# Mutating a nanobody against a DUF1653 domain-containing protein

Target, a DUF1653 domain-containing protein from the Terrabacteria group: MREIEENKTYRHFKGNVYKVLFIGNDSEKTDENGNPVKVVIYKSNHDGKIWVRPYDNFISKVDKEKYPSAEQEYRFEMVD

Starting nanobody, numbered sequentially: QVQLVESGGGLVRPGGSLRLSCAASGSTFSNYYFGWYRQAPGKQRELVARIDTRGSTYYADSVKGRFTISRDNAKNAVYLQMNSLKPEDTAVYYCNADDKYDTGVDYWGQGTQVTVSS

Backbone model:
Amino acid sequence: MREIEENKTYRHFKGNVYKVLFIGNDSEKTDENGNPVKVVIYKSNHDGKIWVRPYDNFISKVDKEKYPSAEQEYRFEMVD
Amino acid sequence: QVQLVESGGGLVRPGGSLRLSCAASGSTFSNYYFGWYRQAPGKQRELVARIDTRGSTYYADSVKGRFTISRDNAKNAVYLQMNSLKPEDTAVYYCNADDKYDTGVDYWGQGTQVTVSS
Repeated sequence: MREIEENKTYRHFKGNVYKVLFIGNDSEKTDENGNPVKVVIYKSNHDGKIWVRPYDNFISKVDKEKYPSAEQEYRFEMVD
Repeated sequence: QVQLVESGGGLVRPGGSLRLSCAASGSTFSNYYFGWYRQAPGKQRELVARIDTRGSTYYADSVKGRFTISRDNAKNAVYLQMNSLKPEDTAVYYCNADDKYDTGVDYWGQGTQVTVSS
């Protein structure tokens, strides 16, 4: 199981580079066990914009049928 | 939101050419990956070509050397030049967009029919 580290830099498979700021909880969404959905809060190194996405999506693999030229196995990969 | 409108489909004989256009509106065009997909009757929709935000391209093996995807950021348009058309290219062709930030939302056009027939 991959673990995401706060304050580390990750490359998205589409080329942008981000810094993970926080791992948090979605206050309005729960998983099948009733726990808050975990989220990753991350910042674009290019323009400083702050994003959020579900943790399970952040650690997931690239859809190679949609993106057959993608070189990364995972949607985000640590680069530092 | 992005709206996509395809045009340029039609009836053409084998060996002919068509140029499909996809007009995009409603958001910053340069932030999107674009693709052309096609679906023939009774078949699953398949990827034909994609172009990223920097102009790098991908083509399915079945169309390599015959089709060219391009984008014009000044006109907010994506094109598919289809040469040496074959009957097996007959399908509805769809324009697709998804943004470079991978927000998980795809946009699709209504489709344009291409028929290659004697």

All structures and changes in binding described here were predicted, not measured.

## Y to L at position 33, K to P at 100

Y33 (CDR1) packed against target K14, while K100 (CDR3) grazed target H12, K14 and N16. Predicted binding was about as strong as the starting design's, so neither mutation was kept. L33 preserved the packing, and P100 remained peripheral.

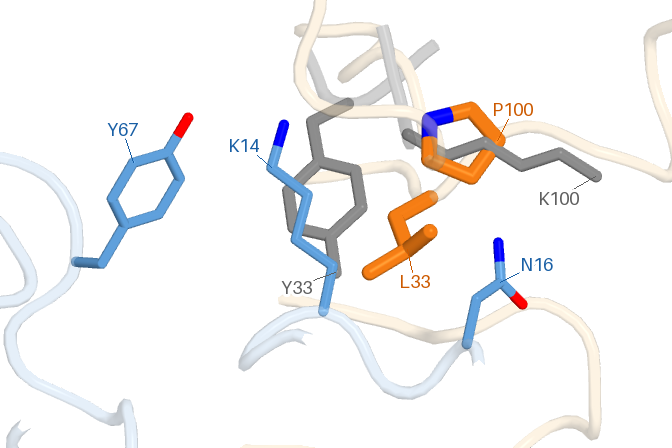
Positions 33 and 100 near target K14, N16 and Y67, with old side chains gray, new ones orange and target residues blue. Here and below, any dashes link polar atoms that lie close in one sampled model; the description keeps to bonds found in a majority of the models.

## D to F at position 98, K to E at 100, D to M at 102

In CDR3, D98 formed a salt bridge with target K14 and hydrogen-bonded to Y67. K100 was peripheral, while D102 formed salt bridges with target R53 and R75 and hydrogen-bonded to H12. The combination was predicted to be unfavorable and could not be placed reliably. Losing aspartates that paired with positive charges was a plausible cause.

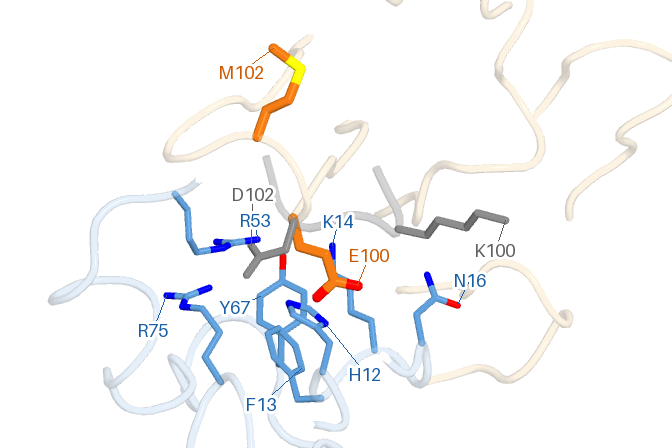
E100 and M102, overlaid on the earlier pose, near target K14, R53 and R75.

## R to W at position 50

R50 (CDR2) lay against target Y67. Modelled with tryptophan, the nanobody seemed a weaker binder. Its placement became uncertain, perhaps because a rigid ring system fitted poorly where a flexible chain had been.

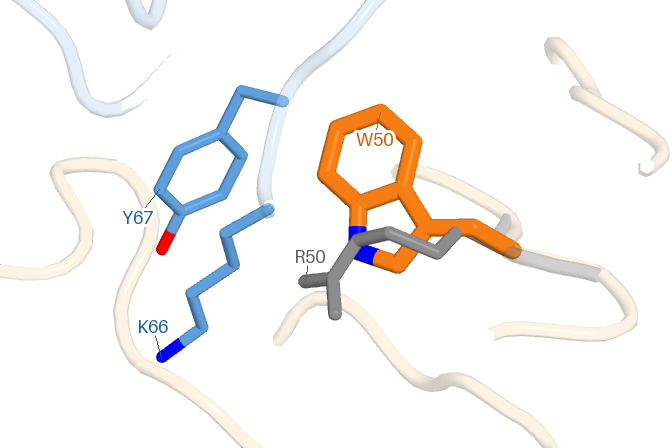
W50, overlaid on the earlier pose, near target K66 and Y67.

## Y to R at position 33, D to E at 102

Y33 packed against target K14, and D102 engaged target H12, R53 and R75. The prediction was reduced binding, with no dependable pose. Arginine may have repelled K14, or glutamate may have been too long despite keeping the charge.

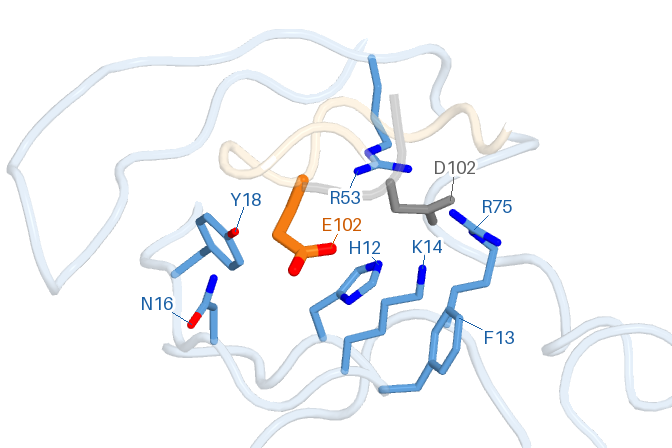
D to E at position 102, near target H12, R53 and R75.

## Y to N at position 101, D to Y at 102

Y101 (CDR3) hydrogen-bonded to target D47 and packed against W51, while D102 paired with the target arginines. Bearing both mutations, the nanobody was predicted to bind less strongly. No clear arrangement emerged, possibly because ring packing and charge pairing were sacrificed together.

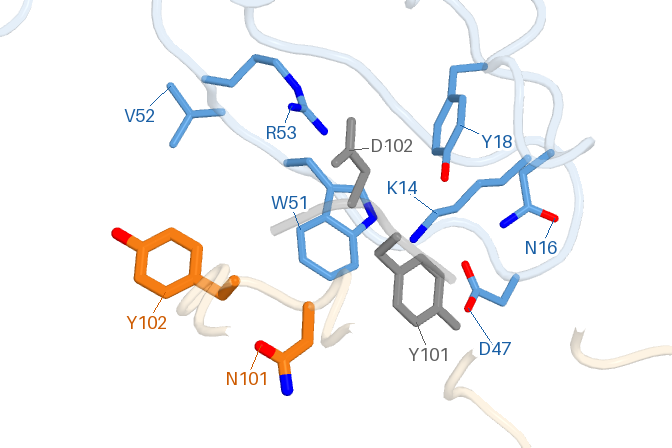
N101 and Y102, overlaid on the earlier pose, near target D47, W51 and R53.

## K to I at position 100

K100 only brushed target H12, K14 and N16. This variant's predicted binding surpassed the starting design's, making it the best design so far. I100 added just a glancing contact with target Y18, so contacts explained little. Removing a positive charge near K14 may have helped.

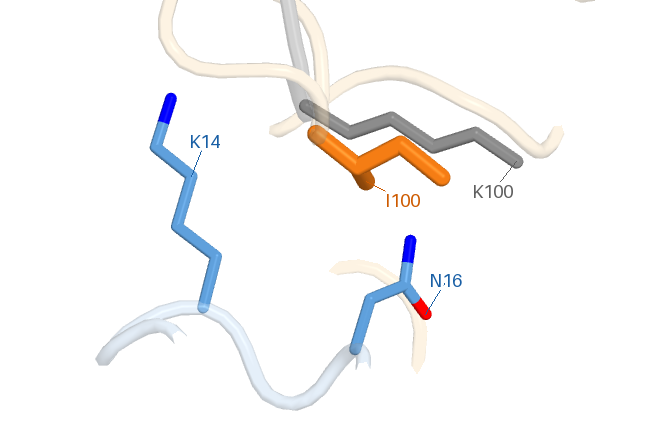
K to I at position 100, near target K14 and N16.

## R to V at position 50, D to Y at 98, D to F at 102

R50 rested on target Y67, and both aspartates formed salt bridges. This variant was predicted to bind far more weakly than the best design so far and had no credible pose. Aromatic rings probably could not replace the charge pairs, though V50 may also have contributed.

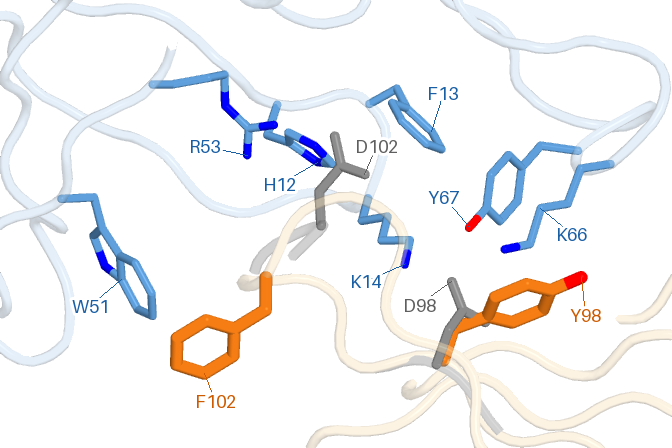
Y98 and F102, overlaid on the earlier pose, near target K14, R53 and Y67.

## Y to W at position 33, Y to M at 101

Y33 packed against target K14 and hydrogen-bonded to its backbone. Y101 contacted target D47, W51 and R53. The pair was predicted to be favorable and was carried forward. W33 packed against both K14 and Y67, M101 kept only the W51 packing, and binder R50 gained a hydrogen bond to target K66's backbone. Broader packing may have outweighed the lost hydrogen bonds, but neither mutation was isolated here.

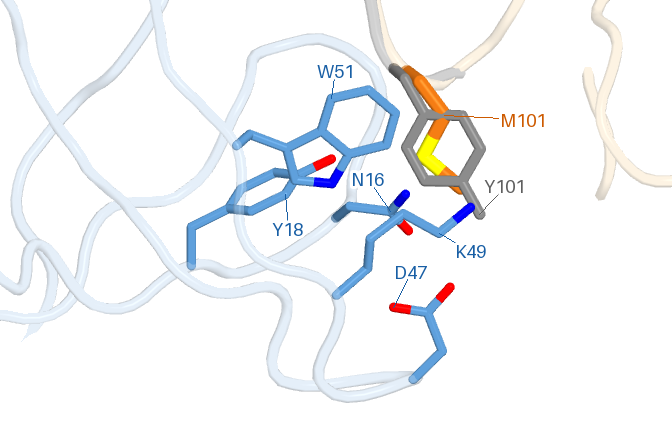
Y to M at position 101, near target D47 and W51.

## D to W at position 102

D102 bonded with target H12, R53 and R75. In the model, this variant seemed a far weaker binder and could not be positioned reliably. As a lone mutation, it gave direct evidence that this basic patch preferred a small acid to a bulky neutral ring.

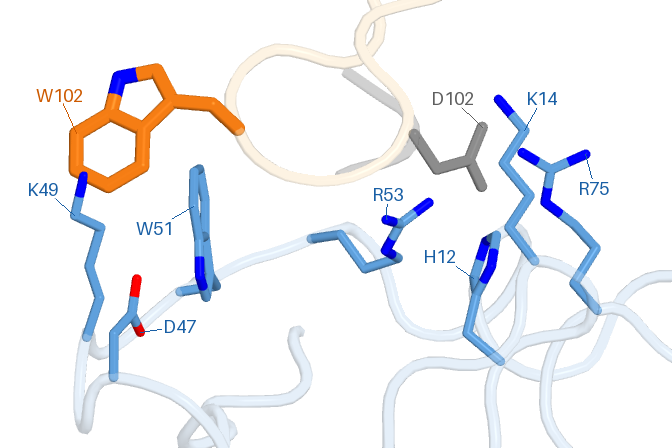
W102, overlaid on the earlier pose, near target H12, R53 and R75.

## R to L at position 50, I to T at 100, D to N at 106

R50 contacted target K66 and Y67, I100 was peripheral, and D106 (CDR3) formed a salt bridge with K66. The prediction was sharply reduced binding. T100 gained hydrogen bonds to target N16, but L50 merely grazed S69 and N106 made no lasting contact. The new bonds apparently could not offset releasing the target's K66–Y67 loop.

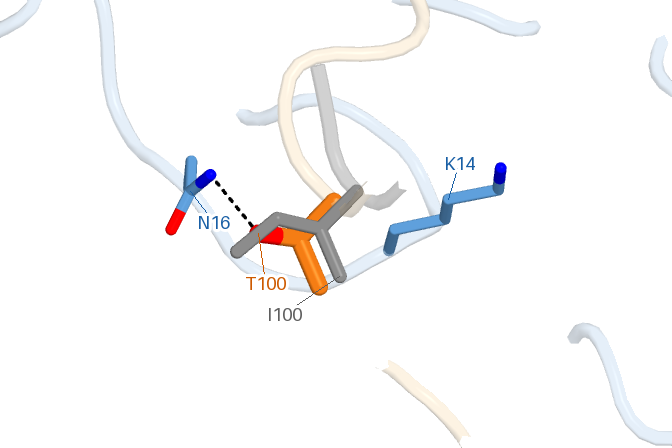
I to T at position 100, near target K14 and N16.

## G to S at position 55, M to Y at 101, V to I at 105

G55 (CDR2) and V105 (CDR3) made no stable target contact, while M101 packed against target W51. With these mutations, the nanobody was predicted to bind more strongly, and it became the best design so far. Y101 kept the packing and restored hydrogen bonds to target D47 and, through the backbone, R53. S55 and I105 made no stable contact either, so tyrosine was the likeliest contributor, though unproven.

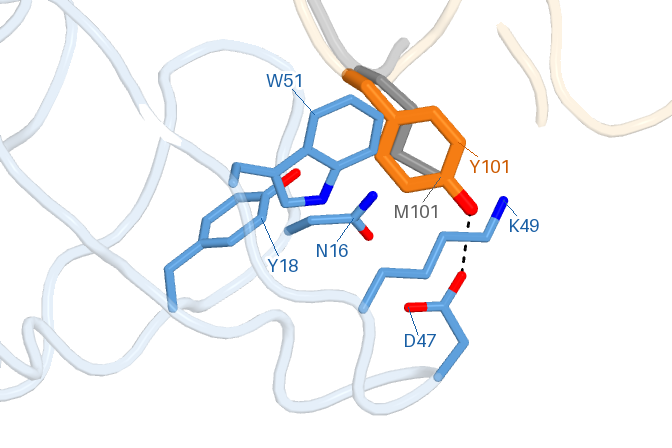
M to Y at position 101, near target D47 and W51.

## D to N at position 98, I to R at 100, D to P at 102

D98 and D102 paired with basic target residues, and I100 skimmed target K14 and its neighbors. Predicted binding trailed far behind the best design so far, with no trustworthy pose. Removing both acids and adding arginine probably mismatched this positive surface, and proline may have distorted CDR3.

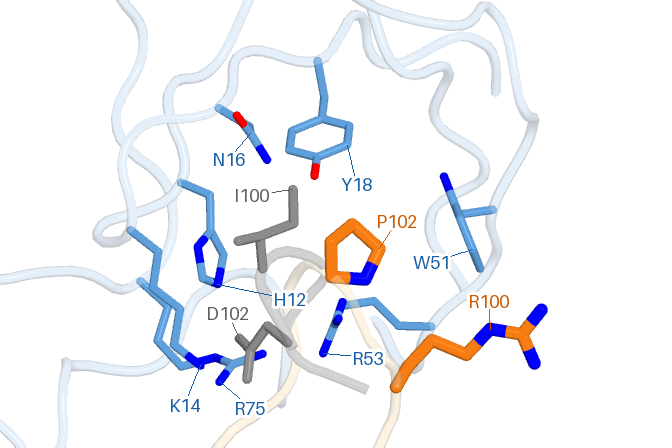
R100 and P102 near target K14, R53 and R75.

## Y to K at position 58, D to N at 106

Y58 (CDR2) packed against target P68 and S69, and D106 paired with target K66. This variant was predicted to bind much more weakly. K58 lost steady contact, and N106 only brushed K66. Binder R50 traded K66 and Y67 for a hydrogen bond to S69, and framework L47 left P68, suggesting that the grip on this whole loop had loosened.

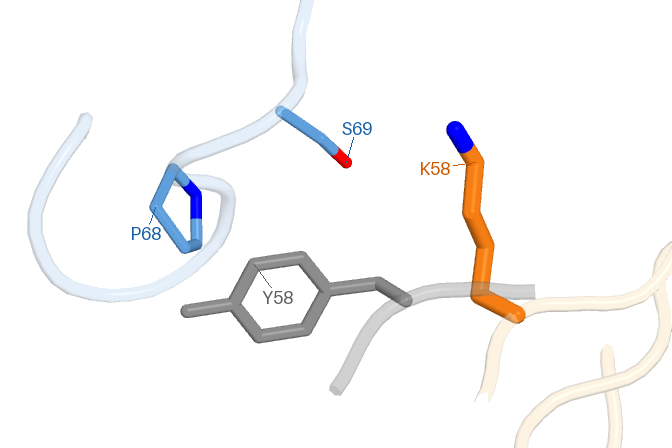
Y to K at position 58, near target P68 and S69.

## W to Y at position 33

W33 packed against target K14 and Y67. Reverting it was predicted to be strongly unfavorable. Y33 touched the same residues, and binder Y58 lost its packing with target S69, a small change for so large an effect. Tryptophan's broader ring may have filled the space better.

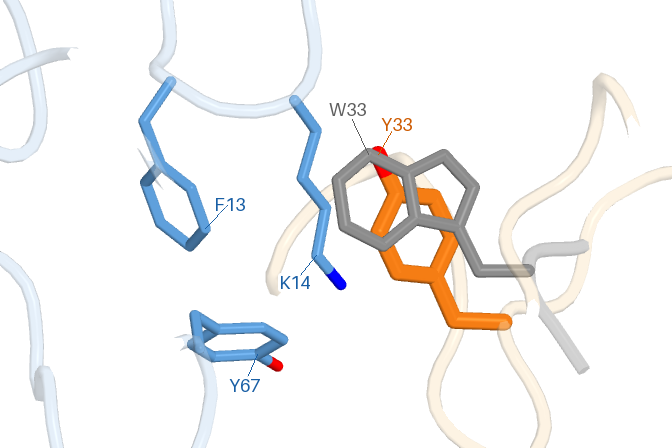
W to Y at position 33, near target F13, K14 and Y67.

## R to F at position 50, D to Y at 102

R50 held target K66 and Y67, while D102 engaged target H12, R53 and R75. The modelled variant seemed a much weaker binder, and its position was unresolved. Either change could have been responsible, since tryptophan alone had fared poorly at each position.

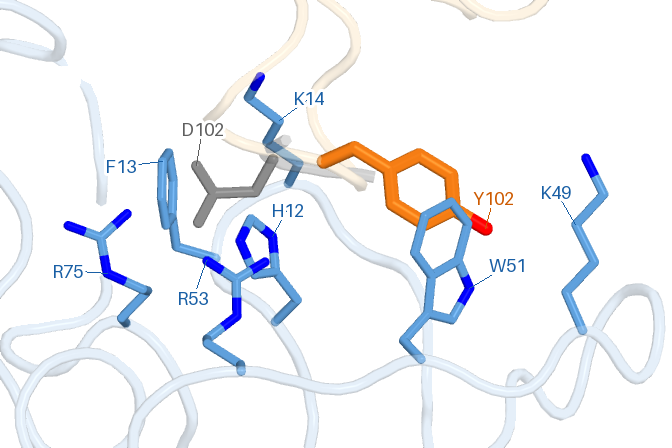
Y102, overlaid on the earlier pose, near target H12, R53 and R75.

## T to R at position 103

T103 (CDR3) lightly touched target W51. The prediction was essentially unchanged binding, so threonine stayed. R103 packed against W51, but the cost of ordering a long, charged chain may have cancelled any gain.

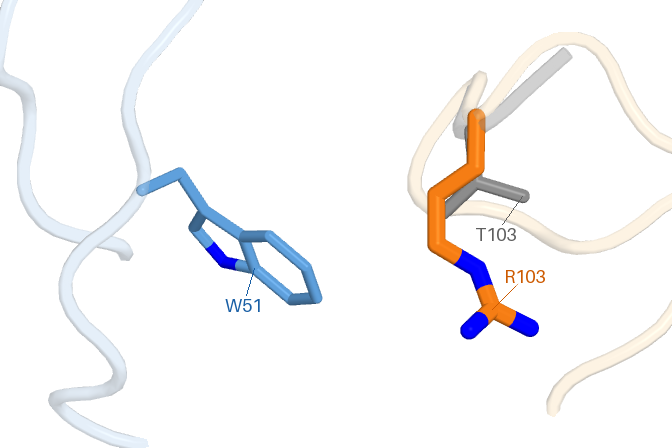
T to R at position 103, beside target W51.

## D to Y at position 98, Y to I at 101

D98 engaged target K14 and Y67, and Y101 contacted target D47, W51 and R53. Carrying both mutations, the nanobody was predicted to bind far less strongly, without a convincing pose. Because methionine had been tolerated at 101, the lost salt bridge was the stronger suspect, although branched isoleucine might also have fitted badly.

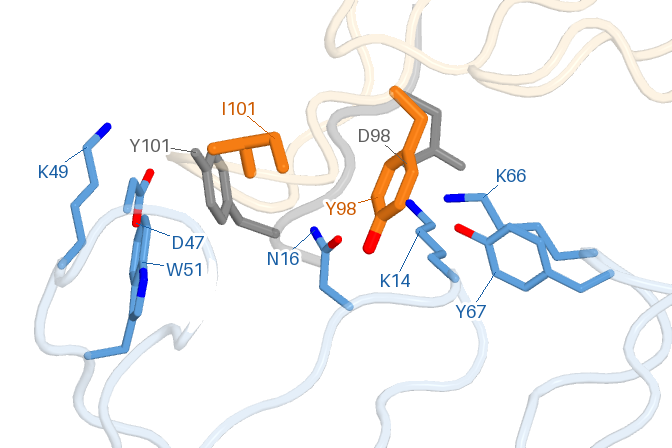
Y98 and I101, overlaid on the earlier pose, near target K14, W51 and Y67.

## Y to F at position 58, I to Y at 100, D to E at 102

Y58 lay against target P68 and S69, I100 was peripheral, and D102 paired with the target arginines. Predicted binding fell far short of the best design so far, and the pose was unreliable. Glutamate again accompanied a loss, hinting that length mattered at 102, but it was never tested alone.

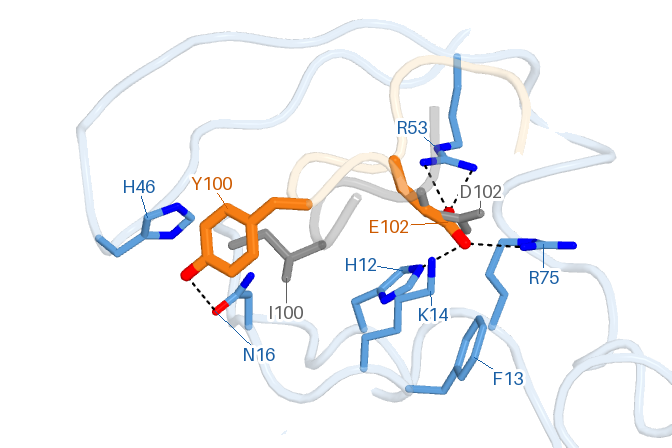
Y100 and E102 near target K14, R53 and R75.

## The final design

The best design overall carried Y to W at position 33, G to S at 55, K to I at 100 and V to I at 105. It was predicted to bind far better than the start, with moderate confidence in its interface.

Final nanobody: QVQLVESGGGLVRPGGSLRLSCAASGSTFSNYWFGWYRQAPGKQRELVARIDTRSSTYYADSVKGRFTISRDNAKNAVYLQMNSLKPEDTAVYYCNADDIYDTGIDYWGQGTQVTVSS

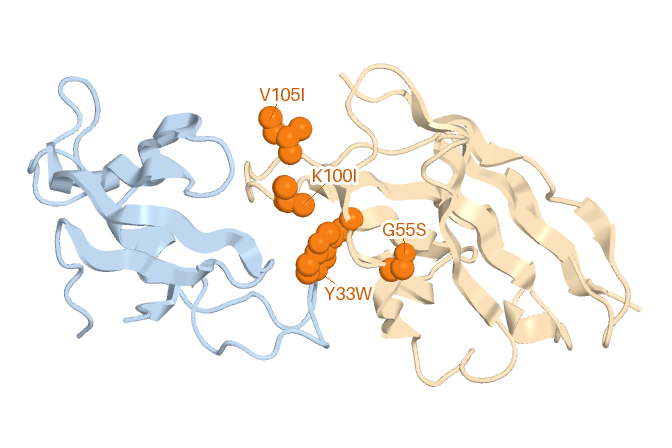
The final complex, with the target pale blue, the nanobody pale orange and mutated side chains as orange spheres.

## What this target wants from a binder

The predictions favored acids facing the target's basic residues: D98 at K14, D102 at H12, R53 and R75, and D106 at K66. Every variant replacing one fared worse, although only 102 was mutated alone.

They also favored tryptophan at 33 against target K14 and Y67, with R50, Y58 and L47 holding the loop from K66 to S69. Tyrosine at 101 could both pack against target W51 and hydrogen-bond to D47, and isoleucine was preferred to lysine at 100.

The changes to avoid, by these predictions, were neutralizing the aspartates, putting bulky rings at 50 or 102, and shrinking W33.